The starting design is a 94-residue minibinder modelled against a bacterial site-specific recombinase of the phage integrase family, or possibly one domain of it.

Target sequence: MRQLRDDTHLILDGEVRVYRRERSKRWQAAFVINGHTIRISTGKRDLAEAKEYARETFLEYKFRHKNDLPVVTKKFSDVAKLAIADMRKQLDAGLGRKVFADYIVCIERYLIPFFGAQYVTTIDYEKVQQFYEWRREKMGREPKASTLNTHNSAMNRVFEEAVARGFLAHKNVPLLVNRGEKSERRPDFTREEYATMIRKMPSWITKGKTG

Starting design: MTEKQKELLEFAKHILKKTKEDIELTPDIQKEFVELQEEFINLVEKGKANKKTLKELIQKLENNLEDAELNSAEFILANVTTYQIAKQFLKGLE

Computed backbone of the complex, before any changes:
């Protein structure tokens, strides 16, 4: 009589373990990449096919890791929604930082519209620079340093969520820089020439529609 | 080419082979993924991988990735892989 643990097979000199769980007809594989155990389903019911799949997958993961290539990826919008849900849950429970509301607004108004359809593993320093240019055009002026810091913090929350879930390696989080406008007199919140425009919706938005 | 670039090129060829063999999709979808991967390999092998041609290819890959309708996770990862390899080649020219 064979015990369930006898359904464990080692290949590549013990670097890859191919095994079957008690109630599974499909083989699983486990191996270590950069100190982290990776567990996958081979999708195979045949042991020989499972071993071949596990071997190829291990060698591919090892190559991908060595060369800073992704092994899995997710859309920015999918990760952003997870980060938003976490922040909203904390706010609703009275545990969240008040700034989370600002982060959610930034994510929904600026980050998702620009990055949302892009995969988190394709967003590098150059893509972030493109976002900064797009945002400047969308806002109609150079943002203040405090605004840029808030937006960078919001963006970092999404990348931290990706890292925590294994969708992005920490070393691949893009560098975020503050390149906002600096003022030696530093207005309280906004420059005078722009302060009134930001604080109040122009009534002309509804005036022209008489219908 | 550097030894790293030679290894990356061979990996890109490996990914192309898998894309052609493992994906059960309509011919048009398969053609789009395959054509971009083939273009990268051809540029490098024919000595035509320069800043201009690589930037153009990278833009095509970005556009393809943003059009994810009907794309499987395997097609997406293959295309992202080729994208990242092309970016590494471009960085080596700068």
């Amino acid at each position: 009589m064979r015990q369930l643990r006898d359904d464990t097979h080692l290949i590549l000199d013990g670097e890859v373990r191919v095994y079957r769980r008690e109630r599974s007809k499909r083989w699983q594989a486990a191996f270590v990449i950069n100190g982290h155990t990776i567990r996958i389903s081979t999708g195979k019911r045949d042991l020989a096919e499972a071993k071949e799949y596990a071997r190829e997958t291990f060698l591919e993961y090892k190559f991908r890791h060595k060369n800073d290539l992704p092994v899995v990826t997710k859309k920015f919008s999918d990760v952003a929604k997870l980060a938003i849900a976490d922040m909203r849950k904390q706010l609703d429970a009275g545990l969240g930082r008040k700034v989370f509301a600002d982060y959610i607004v930034c994510i929904e108004r600026y980050l998702i519209p620009f990055f949302g359809a892009q995969y988190v593993t394709t967003i590098d320093y150059e893509k972030v620079q493109q976002f900064y240019e797009w945002r400047r055009e969308k806002m109609g002026r150079e943002p203040k340093a405090s605004t840029l810091n808030t937006h960078n913090s919001a963006m970092n929350r999404v990348f931290e969520e990706a890292v925590a879930r294994g969708f992005l390696a920490h070393k691949n989080v893009p560098l975020l820089v503050n390149r906002g406008e600096k003022s030696e007199r530093r207005p309280d919140f906004t420059r005078e020439e722009y302060a009134t425009m930001i604080r109040k919706m122009p009534s002309w938005i509804t005036k022209g529609k008489t219908g | 080419m550097t030894e790293k670039q030679k290894e990356l090129l061979e990996f890109a060829k490996h990914i192309l082979k898998k894309t052609k063999e493992d994906i059960e999709l309509t011919p048009d979808i398969q053609k789009e993924f395959v054509e971009l991967q083939e273009e990268f390999i051809n540029l490098v092998e024919k000595g035509k991988a320069n800043k201009k041609t690589l930037k153009e290819l990278i833009q095509k890959l970005e556009n393809n990735l943003e059009d994810a309708e009907l794309n499987s996770a395997e097609f997406i990862l293959a295309n992202v892989t080729t994208y990242q390899i092309a970016k590494q080649f471009l960085k080596g020219l700068e």

Helix 1 of the binder lies against the target helix bearing E60, F63 and R64. The binder's helix 4 runs across the target's P70 and V71 toward Y119 and T122, while helix 3 reaches the target's Y119 and K127. All structures and outcomes described here are computed, not measured, with each effect judged at the predicted interface.

## Design 1: H14->N

Changing H14->N in helix 1 leaves predicted affinity about the same. The histidine only grazes the target's E60, and the smaller asparagine makes no lasting contact, so there seems to be little to lose. H14 stays.

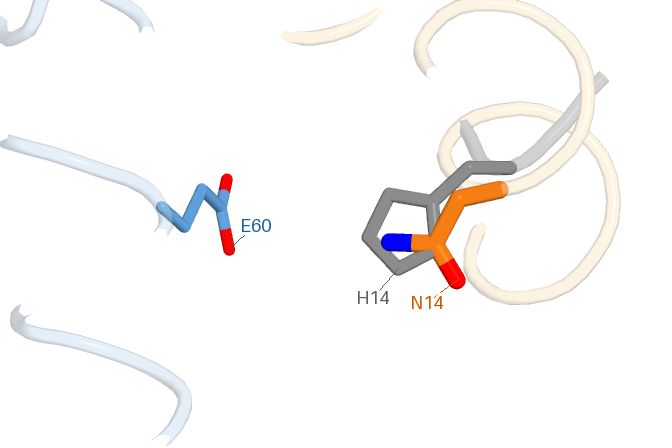
H14->N beside the target's E60, with the old side chain in gray, the new one in orange and target residues in blue. The close-ups each come from a single predicted structure, whose polar contacts are dashed; the text goes by what most predictions agree on, which may be fewer bonds.

## Design 2: Q84->H

With Q84->H in helix 4, predicted affinity increases. Like glutamine, histidine hydrogen bonds to the backbone of the target's T121, but it also rests against P70. The binder's I76, L77 and V80 gain contact with the target's T73. The ring probably helps by offering both a polar edge and a flat packing face. This becomes the best design so far.

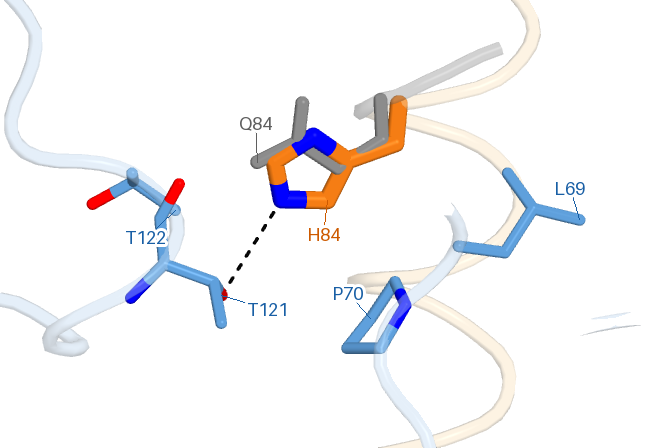
Q84->H among the target's L69, P70, T121 and T122.

## Design 3: L8->P

Predicted affinity decreases sharply with L8->P in helix 1. Leucine sits against the target's F63 and N67, whereas the proline variant cannot be placed with confidence. Proline lacks the backbone amide hydrogen that a helix needs, so it may distort helix 1 as well as remove that packing. L8 is kept.

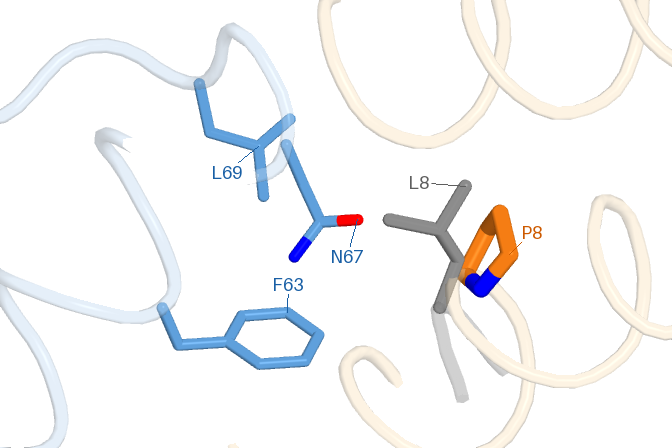
L8->P near the target's F63, N67 and L69, with the variant laid onto the earlier pose.

## Design 4: L77->K

The change L77->K in helix 4 has little effect on predicted affinity. Leucine lies against the target's R64 and its loop from P70 to T73. Lysine gives up that packing and brings a positive charge near R64, but hydrogen bonds to the backbone of V71. The new bond may offset these costs and the loss of the binder's H84 bond to the target's T121. L77 remains.

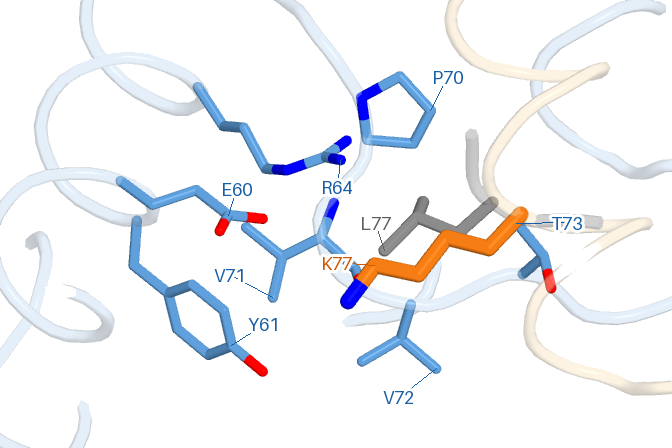
L77->K with the target's E60, Y61, R64 and P70 to T73.

## Design 5: V80->G

V80->G, also in helix 4, brings a large decrease in predicted affinity. Valine touches the target's T73, while glycine has no side chain to do so and tends to weaken helices. The binder shifts: its Y83 leaves the target's T122, and its E62 trades a salt bridge with K127 for a place near the like-charged D124. Bulk at position 80 appears to keep the helix seated, and the change is dropped.

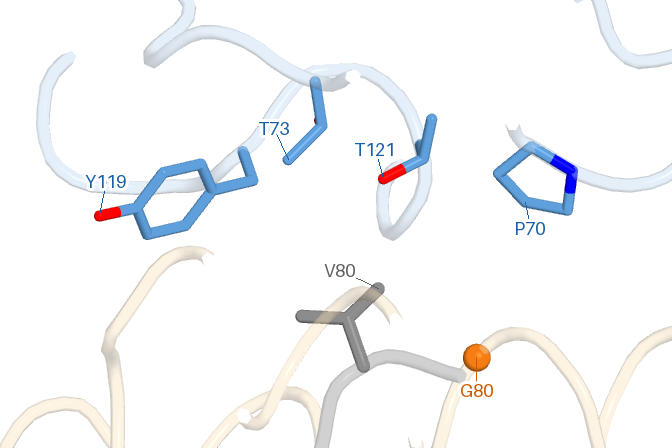
V80->G facing the target's P70, T73, Y119 and T121.

## Design 6: K87->R

Predicted affinity is essentially unchanged by K87->R in helix 4. Both side chains form a salt bridge with the target's D124, suggesting that either positive residue serves. The binder's I76 and L77 lose touch with the target's T73 at no evident cost. K87 is retained.

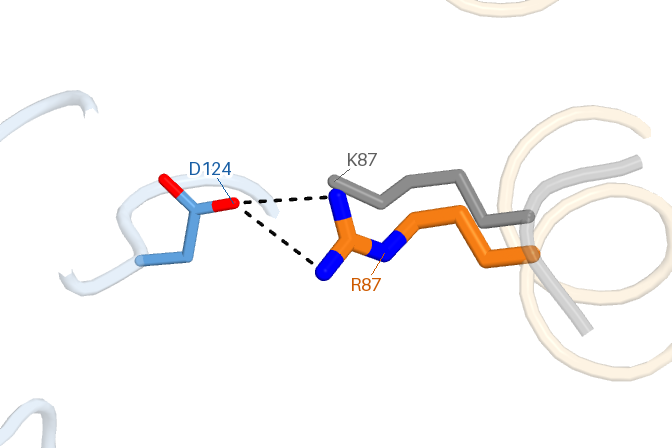
K87->R opposite the target's D124.

## Design 7: F11->V and K18->H

When F11->V and K18->H are made together in helix 1, predicted affinity decreases steeply. Phenylalanine spans the target's E60, F63, R64 and L69, but valine reaches only F63. At position 18, the salt bridge to the target's E60 gives way to a hydrogen bond and packing against T57. The pose also shifts. Lost bulk and lost charge could each be responsible, and neither change is kept.

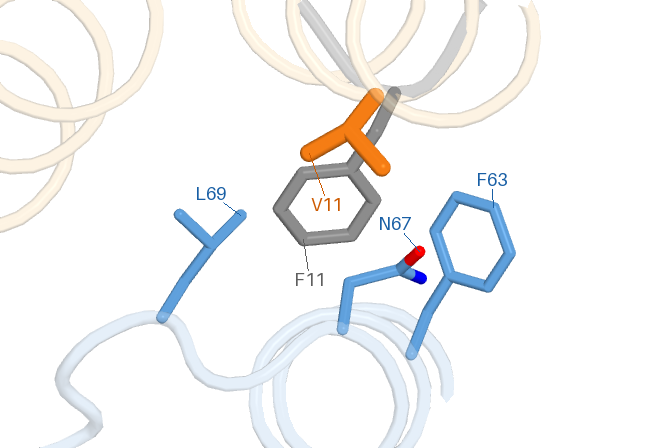
F11->V near the target's F63, N67 and L69, with the old binder laid onto the new pose.

## Design 8: L77->T

With L77->T in helix 4, predicted affinity decreases. Threonine merely brushes the target's R64 and misses the loop that leucine covers, while the binder's I76 and V80 come away from the target's T73. Since lysine is tolerated here, the likely problem is reach: threonine is too short either to pack on the loop or to bond to it. Leucine stays.

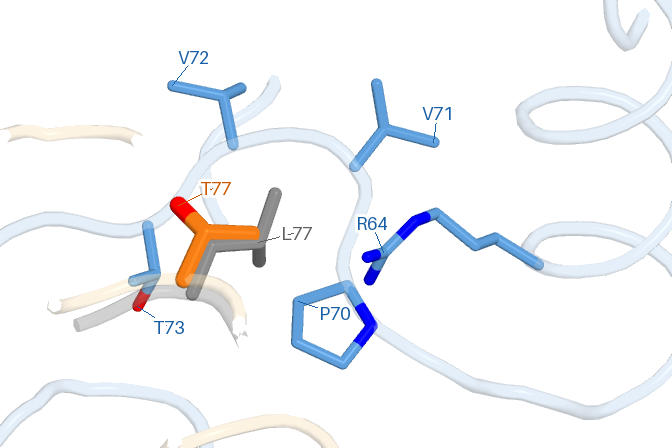
L77->T beside the target's R64 and P70 to T73.

## Design 9: E7->F and E69->W

Combining E7->F in helix 1 with E69->W in helix 3 greatly decreases predicted affinity. Position 7 lies against the target's F63 before and after, and position 69 has no persistent contact in either form. The binder's L8 gains the target's L69, while its I76 and L77 lose T73. These small differences do not explain so large a fall. Both changes are discarded.

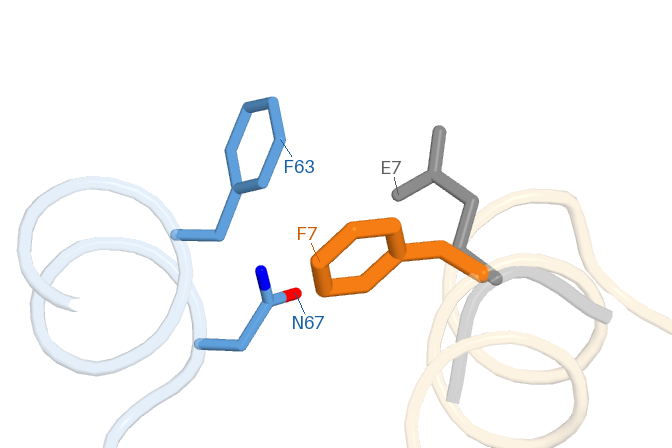
E7->F next to the target's F63 and N67.

## Design 10: F11->E

F11->E in helix 1 causes predicted affinity to decrease drastically. The ring that covers the target's E60, F63, R64 and L69 is gone, and no reliable pose emerges. A carboxylate is probably ill suited to burial in this largely nonpolar patch, especially beside E60. F11 is preserved.

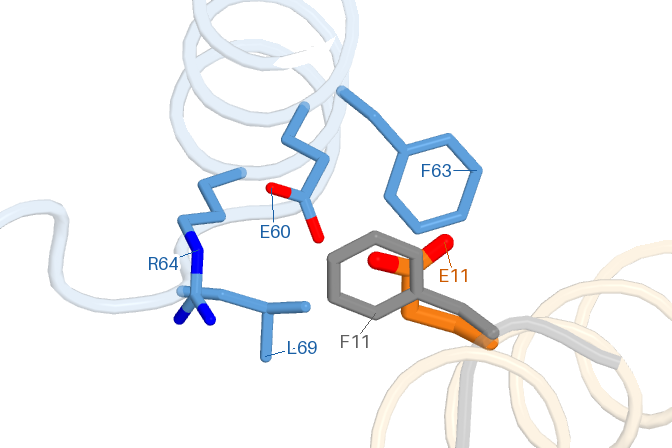
F11->E among the target's E60, F63, R64 and L69, with the variant laid onto the earlier pose.

## Design 11: V80->L

Predicted affinity increases with V80->L in helix 4. Leucine keeps valine's contact with the target's T73 and extends to Y119. Elsewhere, the binder's H14 gains a hydrogen bond to the target's E56, and its H84 loses the one to the T121 backbone. Across glycine, valine and leucine, fuller nonpolar filling of this space seems to help. This is now the best design so far.

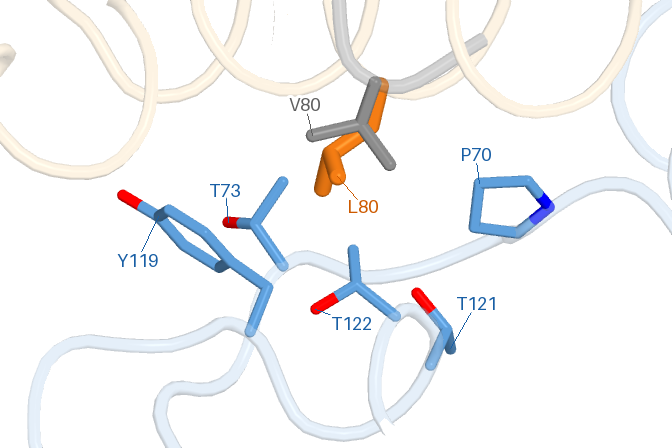
V80->L with the target's P70, T73, Y119, T121 and T122.

## Design 12: K4->I and F11->M

The helix 1 pair K4->I and F11->M produces a marked decrease in predicted affinity. Lysine barely reaches the target's N67, whereas phenylalanine is well embedded. Neither replacement holds a contact, and the binder adopts a different pose. Loss of the ring is the likelier cause, given the other results at position 11, though the pairing prevents certainty. Neither change is carried forward.

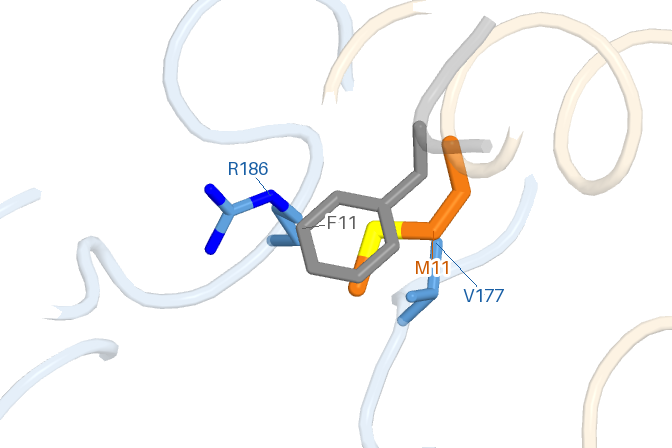
F11->M with the target's V177 and R186, the old binder laid onto the new pose.

## Design 13: E94->Q

After E94->Q, in the loop at the binder's C-terminus, predicted affinity holds roughly level. Neither residue engages the target, which probably explains why removing the charge matters so little. E94 stays.

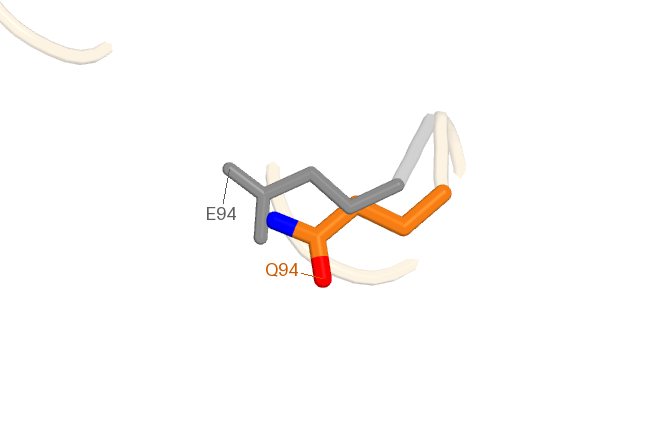
E94->Q, with no target residue close enough to draw.

## Design 14: E7->S and K18->R

Together, E7->S and K18->R in helix 1 increase predicted affinity. Serine keeps the contact with the target's F63. Arginine retains lysine's packing on the target's Y53 and its salt bridge to E60, and adds a salt bridge to E56 and a hydrogen bond to T57. Its broad guanidinium group can engage several partners at once, a plausible source of the gain, although neither change is tested alone. Both enter the best design so far.

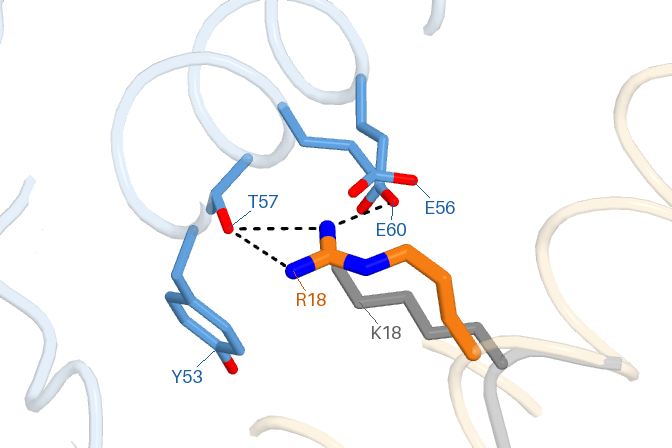
K18->R among the target's Y53, E56, T57 and E60.

## Design 15: H84->I

For H84->I in helix 4, predicted affinity decreases. Histidine here packs against the target's P70 and T121 and hydrogen bonds to the latter. Isoleucine touches L69 and P70 but cannot form that bond, and the binder's R18 also loses its salt bridge to the target's E56. Nonpolar packing alone seems insufficient at this position, so H84 is kept.

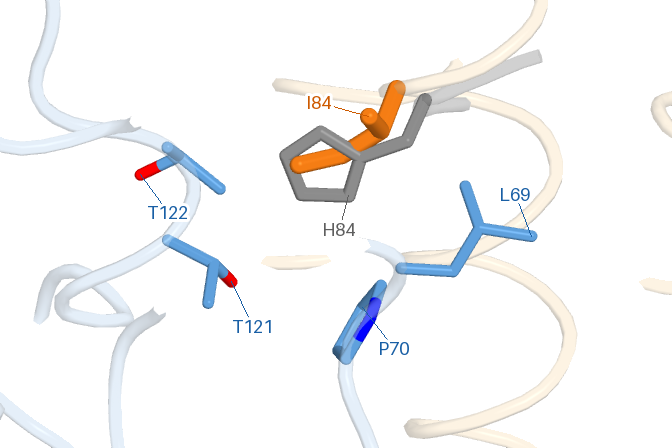
H84->I near the target's L69, P70, T121 and T122.

## The resulting design

Design 14 is the best overall, carrying E7->S, K18->R, V80->L and Q84->H. Its interface is modelled with confidence, and its predicted affinity is far above that of the starting design.

Final design: MTEKQKSLLEFAKHILKRTKEDIELTPDIQKEFVELQEEFINLVEKGKANKKTLKELIQKLENNLEDAELNSAEFILANLTTYHIAKQFLKGLE

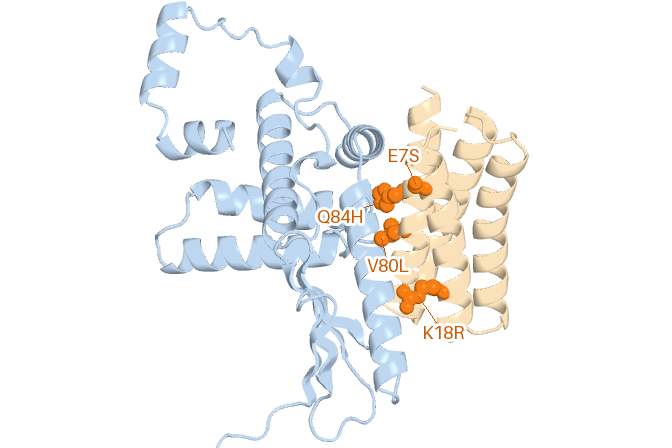
The final complex, with the target in pale blue, the binder in pale orange and side chains that differ from the start as orange spheres.

On helix 1, the predictions favor phenylalanine at position 11 and leucine at 8 against the target's surface around F63. Arginine at 18 appears well suited to the target's acidic E56 and E60, with the caveat that it arrives alongside S7.

On helix 4, they favor a long side chain at 77 that reaches the target loop around V71, leucine at 80 between the target's T73 and Y119, and histidine at 84 to combine packing on P70 with a hydrogen bond to T121. Either lysine or arginine at 87 pairs with the target's D124.

They disfavor proline at binder position 8, loss of the ring at 11, threonine at 77, glycine at 80, isoleucine at 84, and the combination of large aromatic residues at 7 and 69.